# Side-chain swaps in a minibinder against thiamine diphosphokinase

The target was thiamine diphosphokinase from Lapidilactobacillus.

Target sequence: MRQRVVNLCLGGPVDRLPIEEMNHRHDEIWLGVDHGNIVLLDHQIVPAIAVGDYDSLSPVDRRRVESTVADIRYAQAEKDFTDSQWAVETAFRDLNATQVNVYGATGGRLDHELVNLFMMTDPHMHAWIRQVRIIDQQNQIDFYEAGSYELPFQPDFSYLAFVNLTTVKNLNLWQLKYPLSDFSAPYPVSWSSNEFIPGQSAHFSFEQGIIAVIYSRDAIEE

Starting binder sequence: GREEALRLAEKYLRKFRRASRKFVRAYMKAGGKMPPEVARLQKEGYAYWNLFLPQFLYYVAHS

Predicted structure:
Amino acid sequence: MRQRVVNLCLGGPVDRLPIEEMNHRHDEIWLGVDHGNIVLLDHQIVPAIAVGDYDSLSPVDRRRVESTVADIRYAQAEKDFTDSQWAVETAFRDLNATQVNVYGATGGRLDHELVNLFMMTDPHMHAWIRQVRIIDQQNQIDFYEAGSYELPFQPDFSYLAFVNLTTVKNLNLWQLKYPLSDFSAPYPVSWSSNEFIPGQSAHFSFEQGIIAVIYSRDAIEE
Amino acid sequence: GREEALRLAEKYLRKFRRASRKFVRAYMKAGGKMPPEVARLQKEGYAYWNLFLPQFLYYVAHS
Repeated sequence: MRQRVVNLCLGGPVDRLPIEEMNHRHDEIWLGVDHGNIVLLDHQIVPAIAVGDYDSLSPVDRRRVESTVADIRYAQAEKDFTDSQWAVETAFRDLNATQVNVYGATGGRLDHELVNLFMMTDPHMHAWIRQVRIIDQQNQIDFYEAGSYELPFQPDFSYLAFVNLTTVKNLNLWQLKYPLSDFSAPYPVSWSSNEFIPGQSAHFSFEQGIIAVIYSRDAIEE
Repeated sequence: GREEALRLAEKYLRKFRRASRKFVRAYMKAGGKMPPEVARLQKEGYAYWNLFLPQFLYYVAHS
């Protein structure tokens, strides 16, 4: 199967976006959600598809999106999915993505951020758990279903966290600064501020649940 | 209503985060064991999570 990366820009605060990284992906396929479309256009990226209701955009901004993006999709008043889930599904189903990177999902309104962070726990999204990544200026978030995994050393991130988004059974972490053995819980627990051992892969395993693995770094200089 | 659900969700989320952090620290200090004090912190966290989640889901559904 050929690798096909699709990038999403959601409407989260611009100051949380890794703009330089996004510009490096300029030639990749992009999908904008609501205000995320304006962010992309301001950085000379024309999304292949724009989605949203566009109610938060000024009339000028809405016209700019509608006149520039060839494939415009409007959110329905009644919908089974959030705009974020709809955008991710569109990338996989309509753009044939094999990997989806989601920008603009963190920060801003609490309800939006929580929905985005827990998106992969919705059974509708389970087919894509290993293929969705959330990215902001400080964080990269990958999602895992039950199994055993090796995480290659990531020198650009200072910290590593493991967060069960569902009930978790038999969570083990090893070859890390702070190991964990046979942990289970019926609700989310954040095993944060872990670290790679320099130059070494990290390992984890669990028998049940969905886990977010969060790589993070300290705030970048102004 | 929807505004009250958000207020309660934020309240219980704060309480949940505090209880969960205390639990993690106590669990690691106890060497991965669950003495009564550690078990109480886990139960407290779970209780706040169960108060938080319905309020948050109501708020999202009525947004």

All structures and effects described here were computed predictions, and none was confirmed by experiment.

## Q42->E

The swap Q42->E, in the binder's second helix, was expected to reduce affinity. Q42 had rested against target Y187 and hydrogen-bonded to it through its own backbone, but with glutamate there the binder could not be placed reliably. The two side chains are similar in size, so a negative charge beside the target's aromatic ring was the likely problem. The starting design stayed in place.

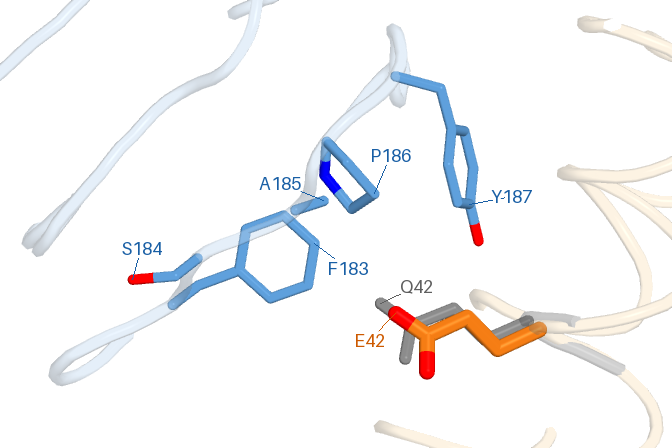
Q42->E beside target F183, A185, P186 and Y187, with the old side chain in gray, the new one in orange and target residues in blue. Each close-up shows one of several predicted models, with close polar atoms joined by dashes; only those that persist from model to model count as bonds in the text.

## Y59->V

Predicted affinity was higher with Y59->V, near the end of the second helix. Valine touched target D111, as tyrosine had, and binder R2 in the first helix gained a salt bridge to that same aspartate. The smaller side chain may have left room for arginine to reach the acid. This variant became the best design so far.

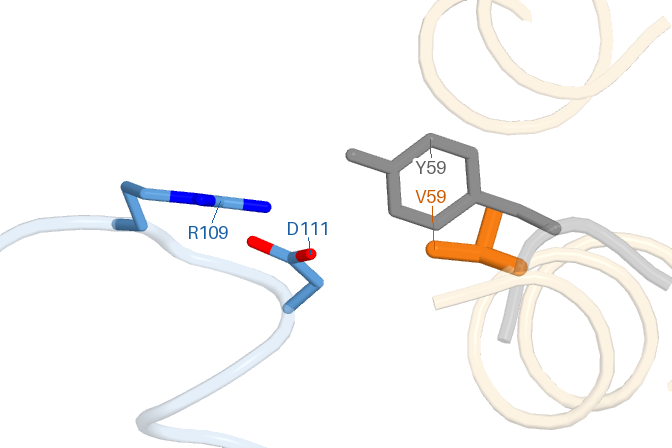
Y59->V with target R109 and D111.

## F16->Y

In the first helix, F16->Y was predicted to boost binding greatly. Phenylalanine had lain against Y187 and P188 in a target loop. Tyrosine kept the contact with Y187 and added a hydrogen bond to the backbone of P188. Since the swap added only a hydroxyl, the gain probably came from tying an already well-placed ring to the loop with a directional bond. Y16 was carried forward.

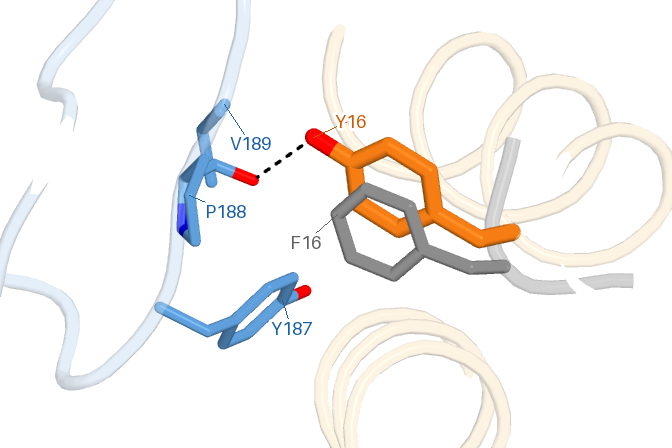
F16->Y with target Y187, P188 and V189.

## A9->M and L13->Y

This step combined A9->M and L13->Y, a turn apart on the first helix, and was expected to enhance affinity. A9 had made no consistent contact, whereas methionine reached target L110 and D111. L13 had touched target L110 alone in the best design so far, and tyrosine extended to L114 as well.

Elsewhere, binder L6 met target D111, while binder F56 lost touch with D111 and binder V60 with target V115. The larger side chains seemed to cover this mostly nonpolar target helix better, although this step could not divide the credit between them. Both were kept.

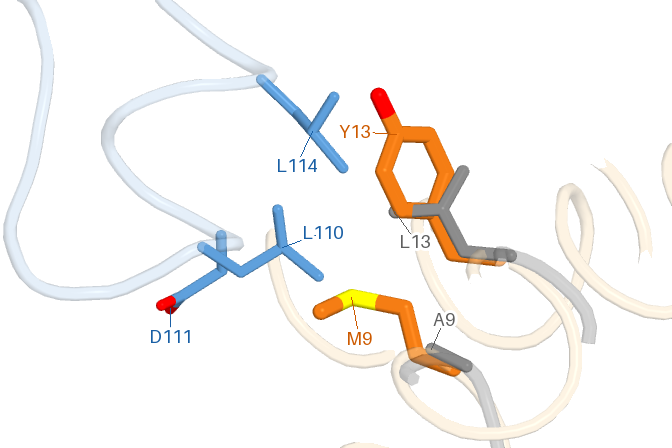
A9->M and L13->Y with target L110, D111 and L114.

## Y13->L

With Y13->L, which restored leucine in the first helix while retaining M9, predicted affinity was lower. Position 13 still met target L110 but no longer reached L114. Binder M9 picked up a contact with L114, apparently without making up the difference. The comparison showed that tyrosine contributed in its own right, plausibly by spanning both leucines, and Y13 stayed.

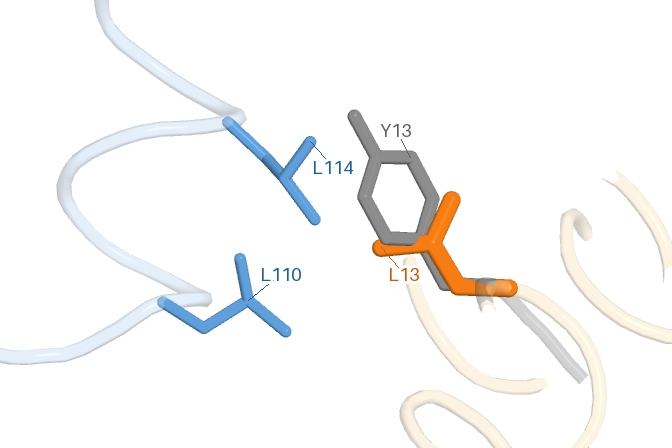
Y13->L with target L110 and L114.

## Y16->L and Y27->E

Together, the first-helix swaps Y16->L and Y27->E were predicted to diminish binding sharply. Y16 had touched target Y187 and bonded to the backbone of P188, while Y27 had nestled against target L180, F183 and W191. No dependable bound arrangement emerged, so the new contacts were unknown. Leucine lacks the ring and hydroxyl, and glutamate is a poor match for a hydrophobic patch, so either could have caused the loss. Neither was kept.

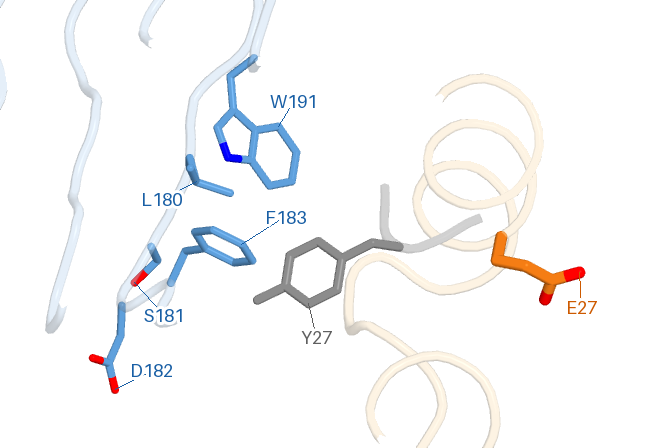
Y27->E, laid onto the earlier design's pose, with target L180, F183 and W191.

## Y46->W

Predicted affinity was essentially unchanged by Y46->W in the second helix. Tryptophan leaned on target P186 and Y187, just as tyrosine had. The larger ring found no new partner, which suggested that tyrosine already covered the available surface. The best design so far retained Y46.

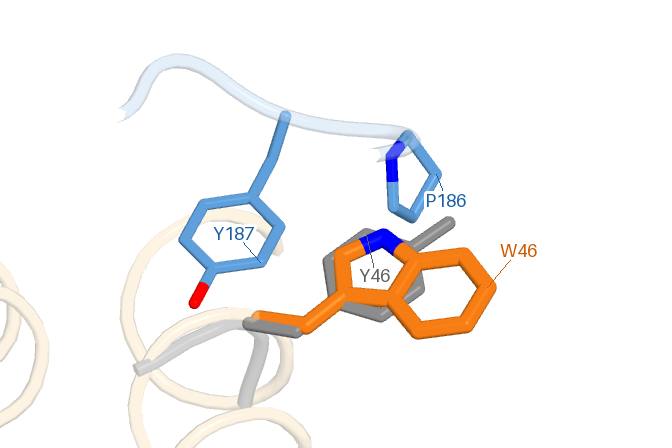
Y46->W with target P186 and Y187.

## Y16->M and G45->P

Pairing Y16->M in the first helix with G45->P in the second was expected to reduce affinity severely. The variant could not be positioned on the target with any certainty. Methionine could not supply tyrosine's hydrogen bond to target P188. G45 had only grazed target Y187, but proline lacks the backbone amide hydrogen that a helix relies on and may have distorted the binder there. The two effects could not be separated, and both swaps were dropped.

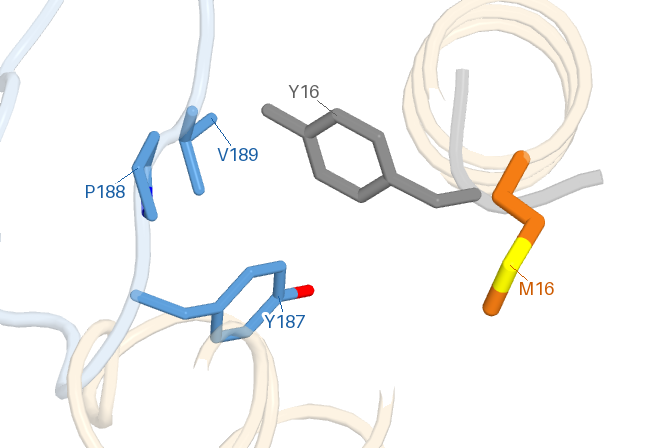
Y16->M, superimposed on the earlier design's pose, with target Y187, P188 and V189.

## S20->N

The first-helix swap S20->N left predicted affinity about where it was. Serine had only brushed target P188, V189 and S190. Asparagine settled against V189 and formed a hydrogen bond to the backbone of S190. These added contacts did not explain the flat result, though the cost of taking an amide out of water may have offset them. S20 remained.

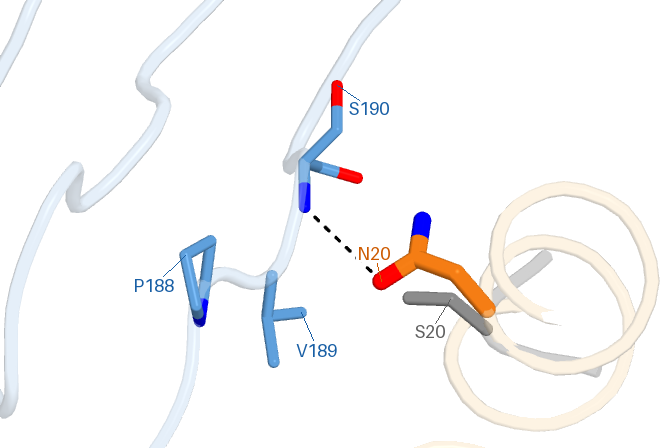
S20->N with target P188, V189 and S190.

## F23->L and F56->D

Predicted affinity was far lower after F23->L in the first helix and F56->D in the second. F23 had touched target F183 and V189, and leucine held only V189. F56 had covered target L114 and V115, whereas aspartate made no lasting contact.

Binder M28 gained a contact with target Y178, and binder Q42 a hydrogen bond to the backbone of target S184, but these did not rescue the variant. Lost hydrophobic coverage was the likely cause, with each swap's share unknown. Both phenylalanines stayed.

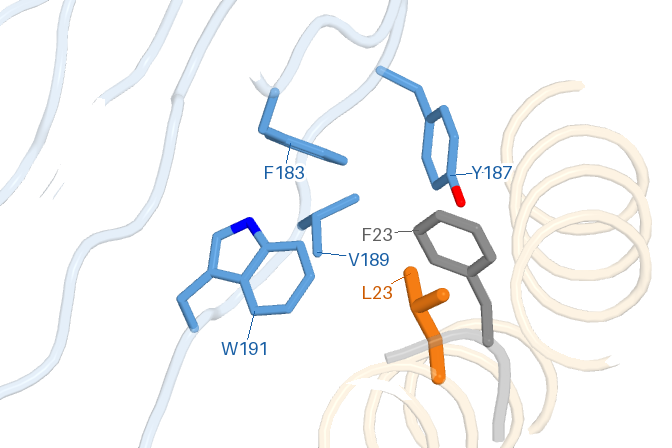
F23->L with target F183, Y187, V189 and W191.

## Y13->E and Q42->Y

A step joining Y13->E in the first helix with Q42->Y in the second made little difference to predicted binding. E13 touched target L110 but gave up L114. Y42 preserved glutamine's interactions with target Y187, spread onto F183 and A185, and hydrogen-bonded to the backbone of S184. Because Y13->L had also lost L114 and fared worse, a gain at position 42 may have masked a loss at 13. The pair was not adopted.

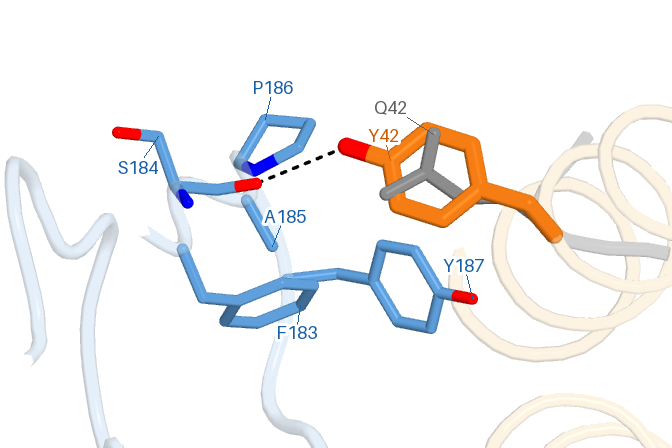
Q42->Y with target F183, S184, A185 and Y187.

## F52->I

On the second helix, F52->I was predicted to diminish binding. Phenylalanine had reached target L114, while isoleucine had no stable contact with the target. Both are hydrophobic, so the position seemed to depend on the ring's length and shape as well. F52 was retained.

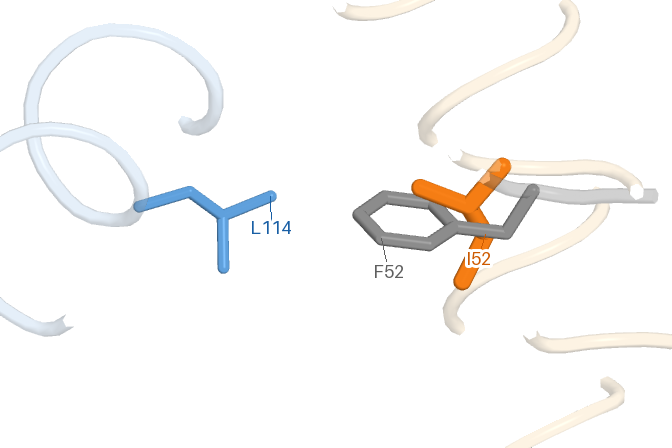
F52->I with target L114.

## Q42->W and W49->Y

Affinity was expected to stay about level with Q42->W and W49->Y, both in the second helix. W42 kept the contact and backbone hydrogen bond with target Y187 and added P186. Y49 still lay against target Y187 and P188 but lost tryptophan's contact with F118. A gain and a loss may have cancelled, or neither swap may have mattered much. The best design so far did not change.

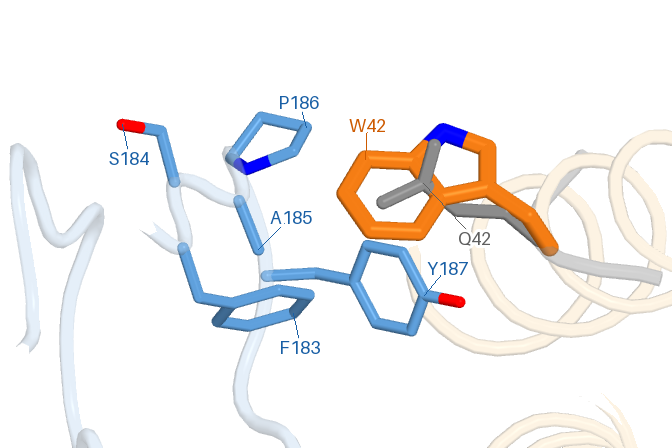
Q42->W with target F183, A185, P186 and Y187.

## R2->K

Near the start of the first helix, R2->K had no clear effect on predicted affinity. Lysine lost the salt bridge to target D111 and, like arginine, sat close to the positive charge of target R109. The bridge therefore appeared to be worth little in this design, which cast some doubt on it as the explanation for Y59->V. R2 stayed.

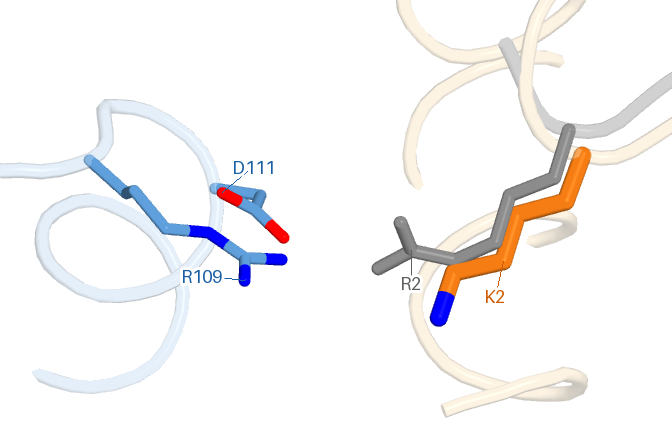
R2->K with target R109 and D111.

## Q42->F

The second-helix swap Q42->F was expected to enhance affinity. Phenylalanine maintained the contact with target Y187 and extended across F183, A185 and P186. The hydrogen bond to Y187 survived, since it came from the binder's backbone.

A neutral ring seemed to suit this largely nonpolar stretch, consistent with the poor showing of glutamate. Tyrosine and tryptophan had also widened the contact here, but each came with another swap that could have hidden a benefit. F42 was kept.

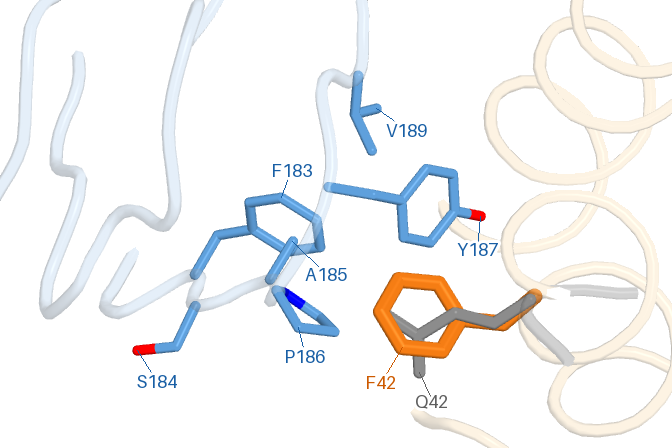
Q42->F with target F183, A185, P186 and Y187.

## A9->M, L13->Y, F16->Y, Q42->F and Y59->V combined

The best design overall carried these five swaps. Its predicted affinity was far higher than that of the start, and its interface was modelled with confidence.

Final binder sequence: GREEALRLMEKYYRKYRRASRKFVRAYMKAGGKMPPEVARLFKEGYAYWNLFLPQFLYVVAHS

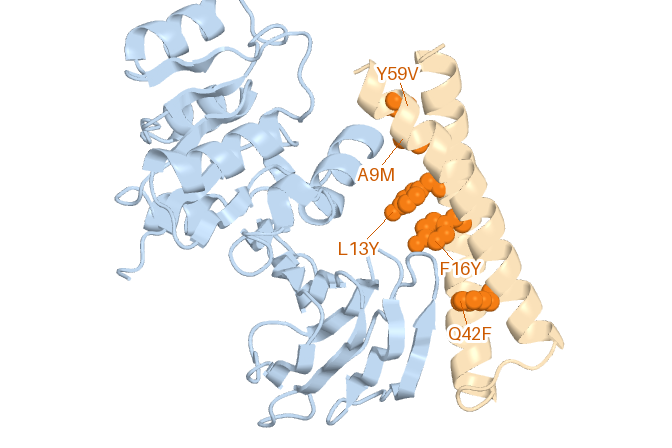
The whole final complex, with the target in pale blue, the binder in pale orange and the side chains changed from the start as orange spheres.

## What the predictions favored

Along the target's strand and loop residues from L180 to W191, the predictions favored aromatic side chains. The clearest preference was for tyrosine at binder position 16, lying against target Y187 and bonding to the backbone of P188. Phenylalanine was preferred to glutamine at binder position 42. Binder F23 and Y27 covered target F183 and W191, with V24 and M28 also meeting W191, while binder Y46 and W49 flanked target Y187. Their individual importance was less certain, since only Y46 was swapped alone.

On the target helix from L110 to V115, the predictions favored large, uncharged side chains with enough reach. Binder Y13 and F52 each did better than an aliphatic replacement that missed target L114. Binder M9 and F56 added to that surface, though neither was tested in isolation. Position 59 was the exception, where the smaller valine was preferred to tyrosine.

The predictions argued against glutamate at binder position 42, leucine at 13 and isoleucine at 52. On the less direct evidence of paired swaps, they also discouraged acids at 27 and 56, proline at 45, and removing the ring at 16 or 23. Extra bulk at 46 and an added hydrogen bond at 20 brought no predicted benefit.